Side-chain substitutions in a minibinder against a CopY family regulator

The target is a CopY family transcriptional regulator from Bacillota.

Target sequence: MNKANKISDAELEIMKILWEADRPVSTNIIYKKLQEQMGWDRSTVRTLIKRLHEKGAIIQEKLDVYCYSTAVSEAEYLDTQTKSFIERLYGGSVKSLAASLVQSHNLSMEDIEELKEFVKSGDDLHE

Starting binder sequence: GIEELREEIAELHMAERRRLRILRFLLRRVRRAKRRSRDPERRRKFTRHERVVQALIAEVISQFGAKIAEYERKLAAAERRS

Backbone model:
Amino acid sequence: MNKANKISDAELEIMKILWEADRPVSTNIIYKKLQEQMGWDRSTVRTLIKRLHEKGAIIQEKLDVYCYSTAVSEAEYLDTQTKSFIERLYGGSVKSLAASLVQSHNLSMEDIEELKEFVKSGDDLHE
Amino acid sequence: GIEELREEIAELHMAERRRLRILRFLLRRVRRAKRRSRDPERRRKFTRHERVVQALIAEVISQFGAKIAEYERKLAAAERRS
């Protein structure tokens, strides 16, 4: 099962660090970056790393020290989130956005529906 | 309290960043499809898709900006009382 749908906003910050790296990232580098970016302490970061690893979203390797890389690519994550977001435009948490597009940007609901079909097809991604 | 307001503002920023990351990815997909298309009718369709995604991005920025500004006003008022 793909775990991309269950990555929390806090866990996403770790994923972003790992996606930007060309190679596995040590625990200490993750701690340092998140302390600098978010002010998170080591226990918070350790908990999030553990959750991501338990979900199968990251891979742990012991080189000289423990290092991490992703099992879910950024493209996989974003494709999943795009499909979920677009499906929700009419009846979900983003309903007010659809209404605003129609009223504020002079777009029709048909315009939005056509975009949803493009996303669902995935032809540009070669699924 | 002040701490709760700061947390809510941070959560709004995080939610905004996540939605924009999704929409910018979608914009790249639409633009790639448009560039690969040689049929004028298909290119016009992708131009409409591009317009929709650009409007989505603008509206997300506007709606989150307004909500963040509202919470920042509440925080400033709370800080003056303390």

All structures and changes in binding described here are computational predictions, and none has been measured.

Introducing R29E into the starting binder, which is the initial reference, greatly decreases its predicted affinity. Arg29, on the binder's first helix, forms salt bridges with the target's Asp79 and Asp124 and lies against Phe118 and Leu125. Glu29 only grazes Phe118, and binder Leu26 loses its contact with that ring. The likely cause is a shorter, negatively charged side chain in a site flanked by aspartates.

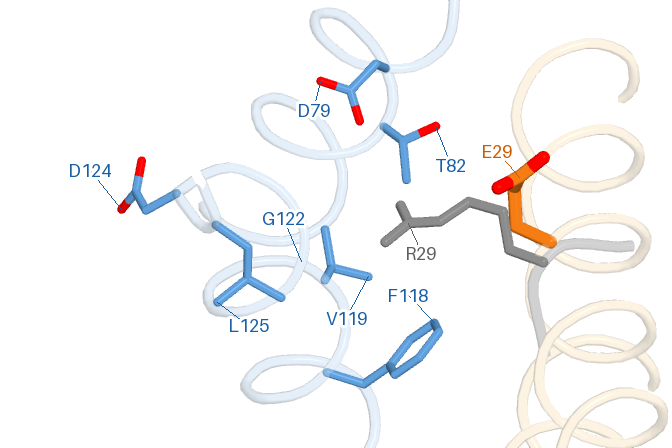
R29E near target Asp79, Phe118, Asp124 and Leu125, with the old side chain gray, the new one orange and target residues blue. Each close-up shows one of several predicted models, with close polar atoms joined by dashes; the discussion ignores those that don't recur across predictions.

What R48Y does to predicted binding, relative to the reference, is reduce it sharply. Arg48, on the binder's second helix, forms a salt bridge with target Glu114, which a neutral tyrosine cannot replace. The charge pair may therefore be important, although the variant cannot be placed reliably on the target and its new contacts are unknown.

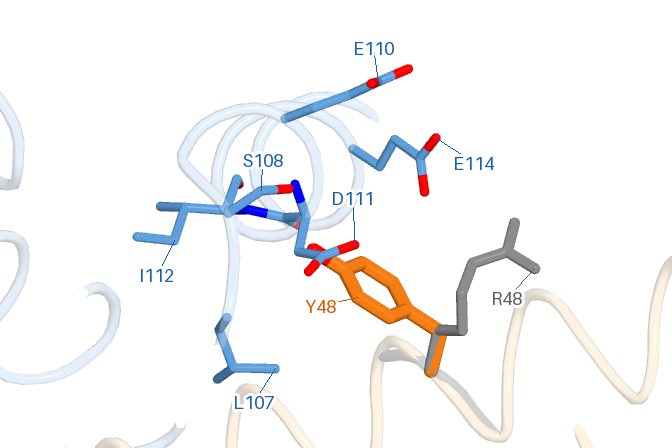
R48Y laid onto the earlier design's pose, near target Glu110, Asp111 and Glu114.

For the candidate combining F25K and Q63F, the computed change in binding is a decrease. Lys25 still lies against target Leu78, as Phe25 does, while Phe63 gives up the glutamine's faint contacts with target Ser96, Leu97 and Ser100. Elsewhere, binder Val52 gains target Ile112, but binder Arg21 and Leu26 lose Leu78 and Phe118, respectively. This candidate alone cannot show which substitution is responsible.

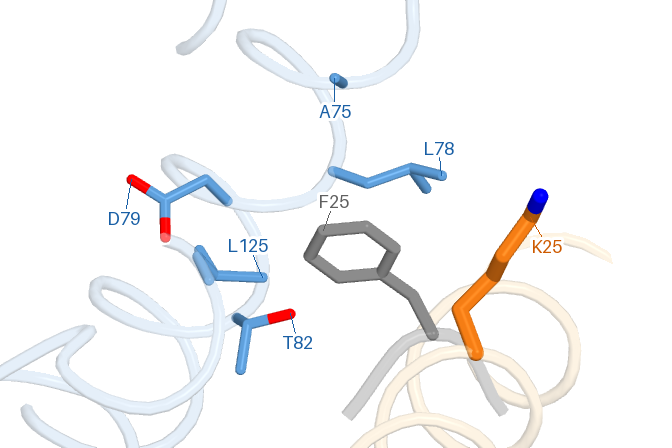
F25K beside target Ala75, Leu78 and Asp79.

Introducing L26Y and V60F together lowers predicted affinity by a large margin. Binder Leu26 sits among the target's Thr82, Ile86, Leu115, Phe118 and Val119. In the variant the binder shifts: Tyr26 meets Glu74, Leu78, Phe118 and Leu125, and Phe60 rests on Phe85, whereas Val60 rests on Leu97. Binder Arg19 gains hydrogen bonds, and Arg21 trades its salt bridge with target Glu74 for one with Asp9. The larger rings may not fit the original arrangement, but their effects cannot be separated.

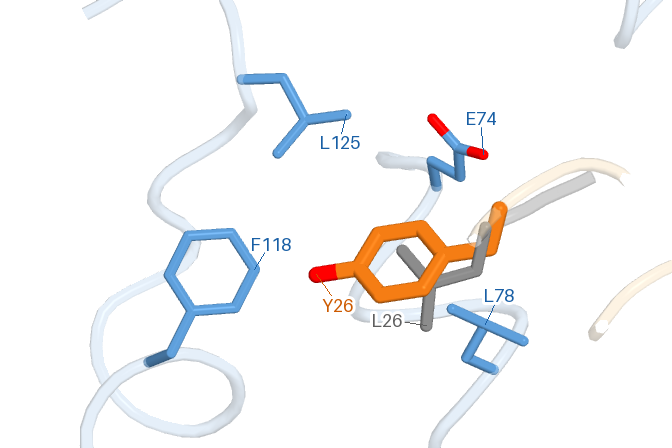
L26Y with the old binder laid onto the new pose, near target Glu74, Leu78, Phe118 and Leu125.

The effect of A33T with R51M is to reduce modelled binding. Thr33 touches target Phe118 just as Ala33 does, and Met51 settles against target Leu107, where Arg51 only brushes His105, Asn106 and Leu107. The contacts do not explain the decline, and either substitution could be the cause.

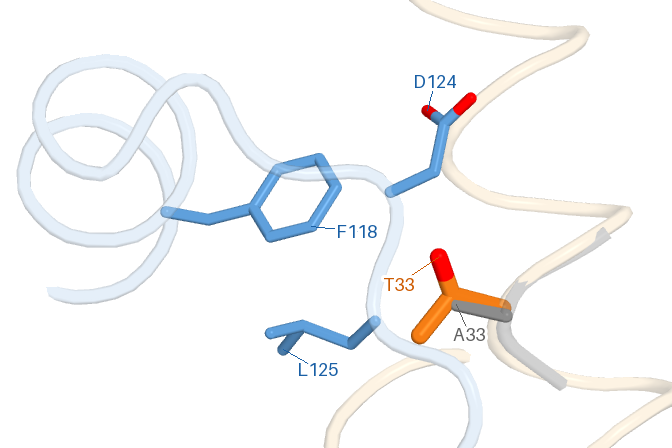
A33T next to target Phe118, Asp124 and Leu125.

For L56E, the predicted change in binding is a large decrease. Leu56, on the second helix, packs against the target's Phe85 and Leu101. The variant yields no trustworthy arrangement of the complex, so the explanation rests on chemistry: burying a carboxylate among hydrophobic side chains strips it of water without supplying a partner for its charge.

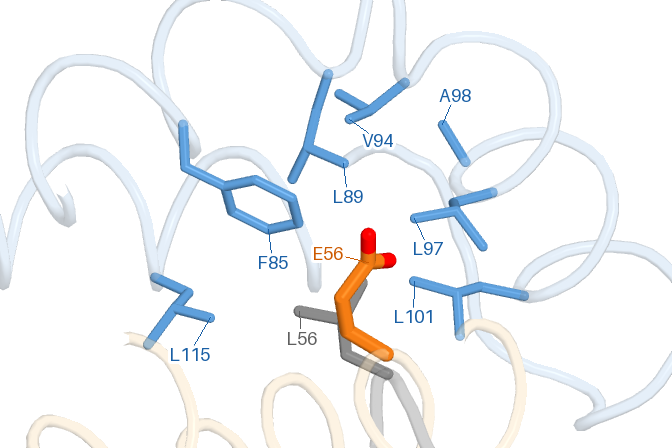
L56E laid onto the earlier design's pose, among target Phe85, Leu89, Leu97 and Leu101.

Introducing F25K by itself decreases predicted affinity, so this substitution needs no help from Q63F to do harm. The lysine keeps the contact with target Leu78, while nearby binder Arg29 loses its salt bridge to Asp79. A flexible, charged chain probably covers the leucine less well than a flat aromatic ring. None of the substitutions so far is retained.

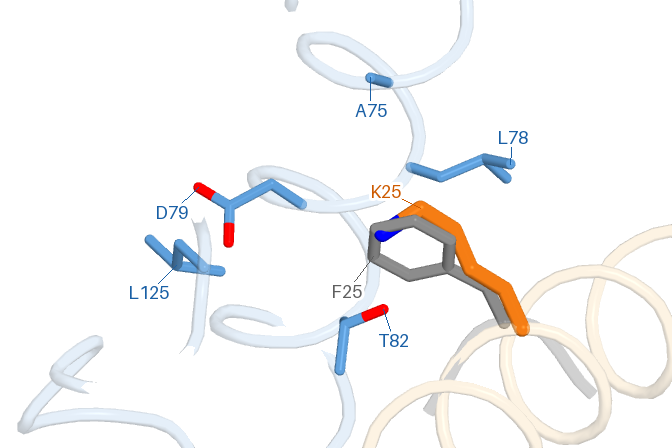
F25K with target Leu78, Asp79, Thr82 and Leu125.

What I22A with E59Q does to computed binding is essentially nothing. Ala22 keeps the isoleucine's contact with target Gln81 and makes a backbone hydrogen bond to Thr82 in place of packing against it. Gln59 stays against target Leu97 and Ser100, but loses the glutamate's hydrogen bonds to Ser100 and His105. Those bonds appear dispensable, unless gains elsewhere, such as binder Phe25 reaching target Ala75, offset their loss. The reference stands.

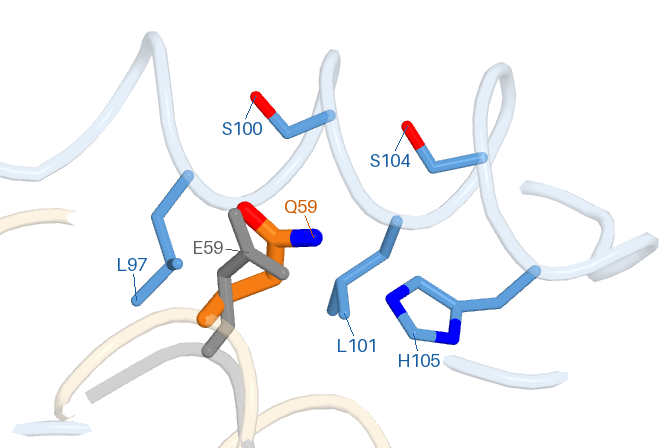
E59Q near target Leu97, Ser100 and His105.

For S62R, the predicted change in binding is an increase. Ser62, on the second helix, has no stable contact with the target, and the longer arginine only just reaches Ser100. Farther away, binder Met14 gains a contact with target Trp40, while binder Arg18 comes close to the like-charged Arg88. These small changes give no clear reason for the gain. The candidate becomes the reference.

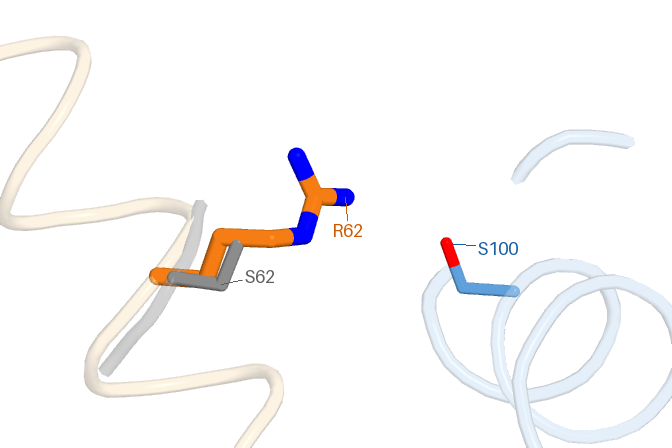
S62R and target Ser100.

Introducing R21F into this new reference increases predicted affinity. Arg21, on the first helix, touches target Leu78 and forms a salt bridge with Glu74, but it also lies against the positively charged Lys16. Phe21 packs among the target's Leu12, Lys16, Trp19, Tyr77 and Leu78. Binder Arg18 also gains a hydrogen bond to Tyr77, while Arg29 loses its bridge to Asp79. Filling a largely hydrophobic site and removing a repulsion apparently outweigh the lost charge pairs. R21F is carried forward alongside S62R.

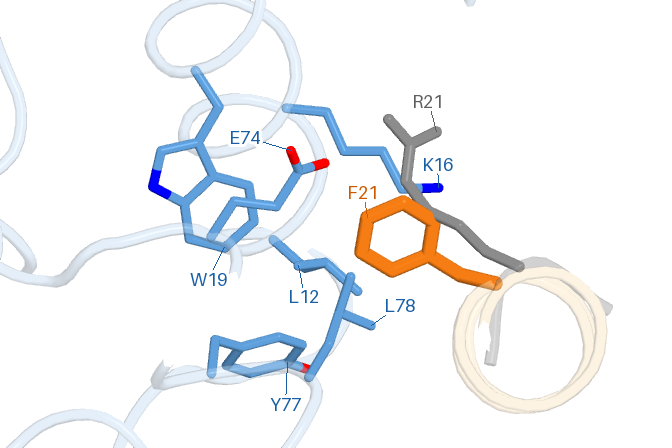
R21F among target Leu12, Lys16, Trp19, Glu74, Tyr77 and Leu78.

Relative to that reference, R29Y reduces modelled binding. Tyrosine preserves the arginine's packing against target Phe118 and Leu125 and touches Asp124, but cannot form a salt bridge with it. Binder Phe25 gains Leu125, whereas Leu26 loses Leu115 and Ala33 loses Phe118. Taken with R29E, this suggests that the site prefers a positive charge on a long side chain, and that packing alone is not enough.

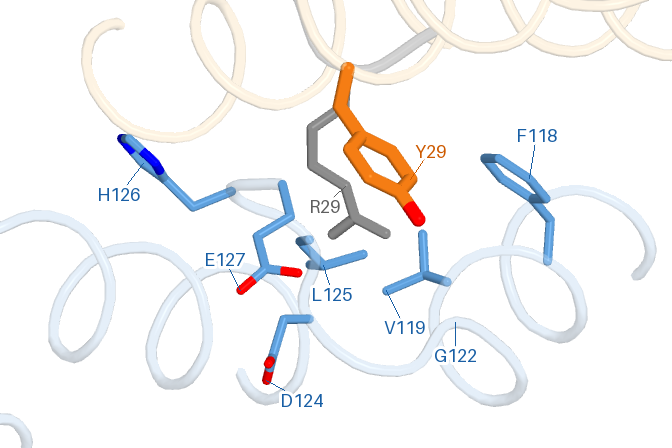
R29Y near target Phe118, Asp124 and Leu125.

For I22M, the computed change in binding is negligible. Methionine keeps the isoleucine's contacts with target Gln81 and Thr82 and extends to Phe85. Binder Arg29 recovers its bridge to Asp79, and Met14 loses touch with target Ala10. Together with the earlier candidate containing alanine, this suggests that position 22 tolerates nonpolar side chains of different sizes. Ile22 stays.

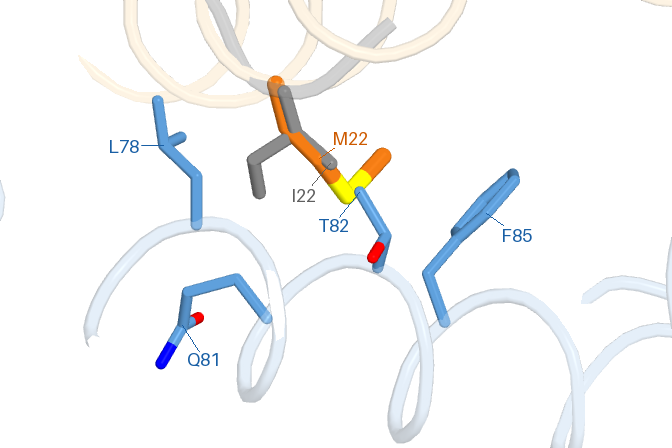
I22M against target Gln81, Thr82 and Phe85.

Introducing V60E leaves predicted affinity about the same, and the reference is kept. Val60 lies against target Leu97, whereas the glutamate only skims Leu97 and Phe85. The contrast with L56E, about a helical turn away, is instructive. Position 60 probably lies at the rim of the hydrophobic patch, where a carboxylate can remain in water.

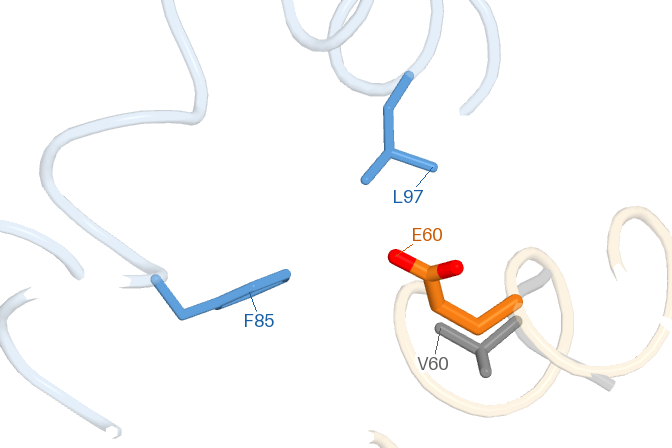
V60E near target Phe85 and Leu97.

What Q63M does to modelled binding is very little. Gln63 makes only glancing contact with the target's Ser96, Leu97 and Ser100. Methionine is similarly distant from Ser96 and Leu97, and binder Val60 loses its hold on Leu97. This peripheral position seems to offer little surface for a hydrophobic side chain to bury, and the glutamine remains.

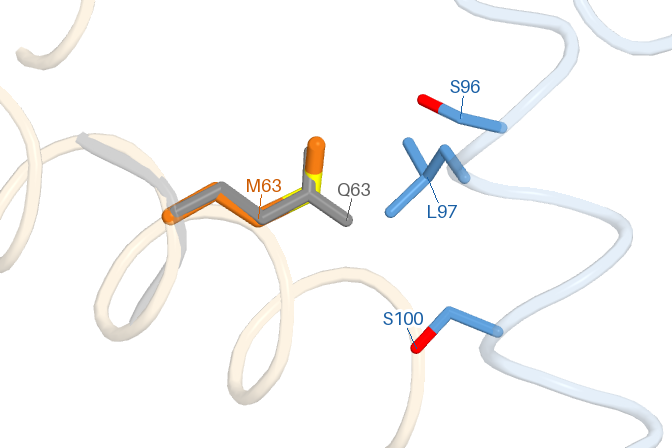
Q63M near target Ser96, Leu97 and Ser100.

For M14L with F25Y, the predicted change in binding is an increase. Leu14 keeps the methionine's contacts with target Ala10, Met38 and Trp40, and exchanges Asp9 for Glu13. Tyr25 keeps an aromatic ring against target Leu78 and adds a hydrogen bond to Asp79. A hydroxyl that reaches the aspartate without sacrificing packing is a plausible benefit, as is a better fit for leucine, but neither substitution is tested alone. Both enter the reference.

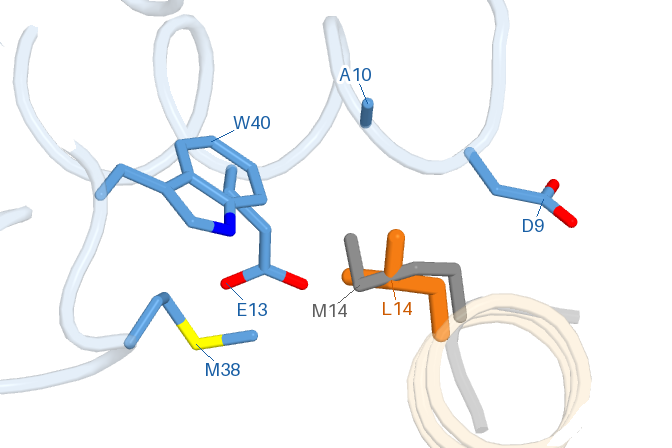
M14L among target Asp9, Ala10, Glu13, Met38 and Trp40.

Introducing A15R and L23F together leaves computed affinity essentially unchanged. Arg15, like the alanine, hardly reaches target Asp9, so the opposite charges form no salt bridge. Phe23 takes over the leucine's contact with target Phe85, while binder Leu56 loses its own contact with that ring. The added bulk may merely redistribute the packing, and neither substitution is kept.

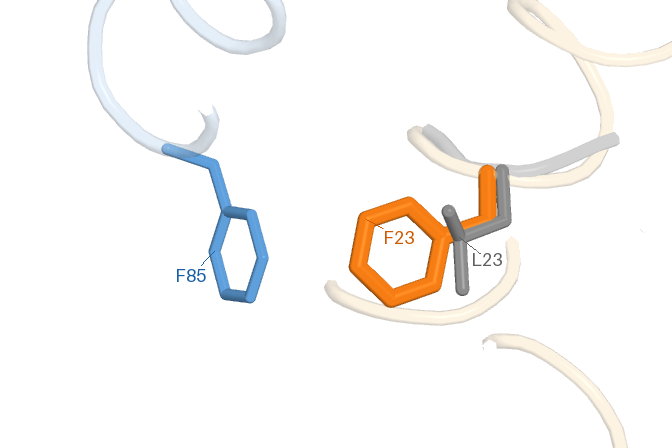
L23F against target Phe85.

The effect of R36K on predicted binding is close to nil. Binder Arg36 lies against Glu127, the target's C-terminal residue, and donates a hydrogen bond to its backbone. Lys36 makes no lasting contact, and binder Gln63 also loses a hydrogen bond to target Ser100. Chain ends are often mobile, which may explain why holding Glu127 seems to count for little. The reference keeps Arg36.

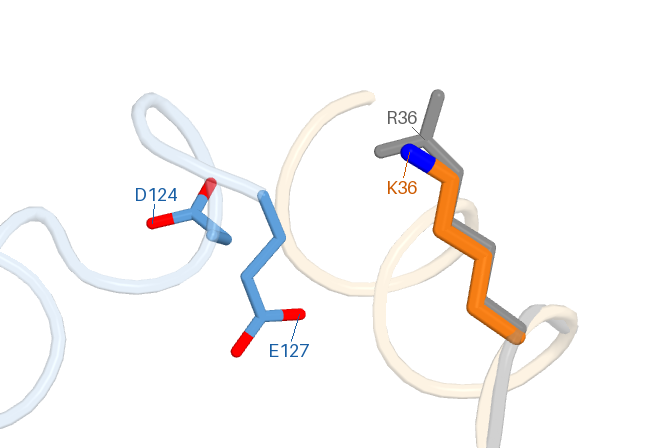
R36K near target Asp124 and Glu127.

The best design overall carries M14L, R21F, F25Y and S62R. It is predicted to bind far better than the starting binder, and its interface is modelled with confidence.

Final binder sequence: GIEELREEIAELHLAERRRLFILRYLLRRVRRAKRRSRDPERRRKFTRHERVVQALIAEVIRQFGAKIAEYERKLAAAERRS

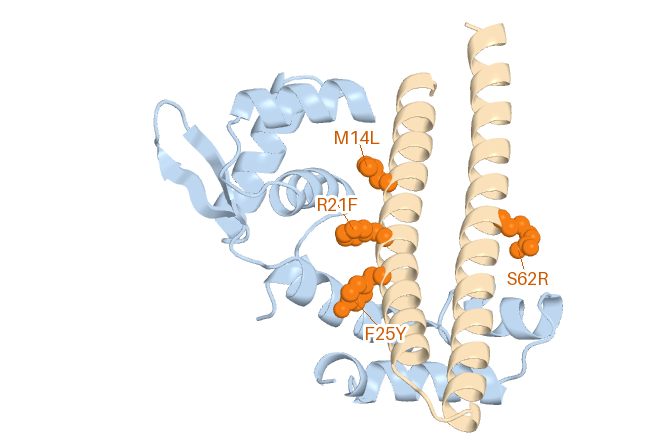
The final complex, with the target pale blue, the binder pale orange and the side chains that differ from the start shown as orange spheres.

Against this target, the predictions favor two helices presenting a hydrophobic face, with positive charges placed beside acidic target residues. On the first helix, they favor phenylalanine at position 21, in the site formed by target Leu12, Trp19, Tyr77 and Leu78, and an aromatic ring at position 25 over Leu78. Tyrosine there also reaches Asp79, and is favored in combination with Leu14 against target Met38 and Trp40.

The central packing comes from binder Leu26, Val30, Ala33, Phe46, His49, Val52 and Val53 around target Leu115 and Phe118, although most of these positions are untested. Binder Leu56 extends that surface to target Phe85, Leu97 and Leu101, and appears to need a hydrophobic side chain. Arginine is preferred at position 29, facing target Asp124, and at position 48, facing Glu114. It is also favored at position 62, for reasons the contacts leave unclear.

The predictions argue against an acidic residue at binder position 29 or 56, tyrosine in place of Arg29 or Arg48, and lysine at position 25. They also disfavor the pairs L26Y with V60F and A33T with R51M. Positions 15, 22, 23, 36, 59, 60 and 63 each accept some change with little computed effect, in several cases as part of a pair, so an extra contact at these sites should not be assumed to strengthen binding.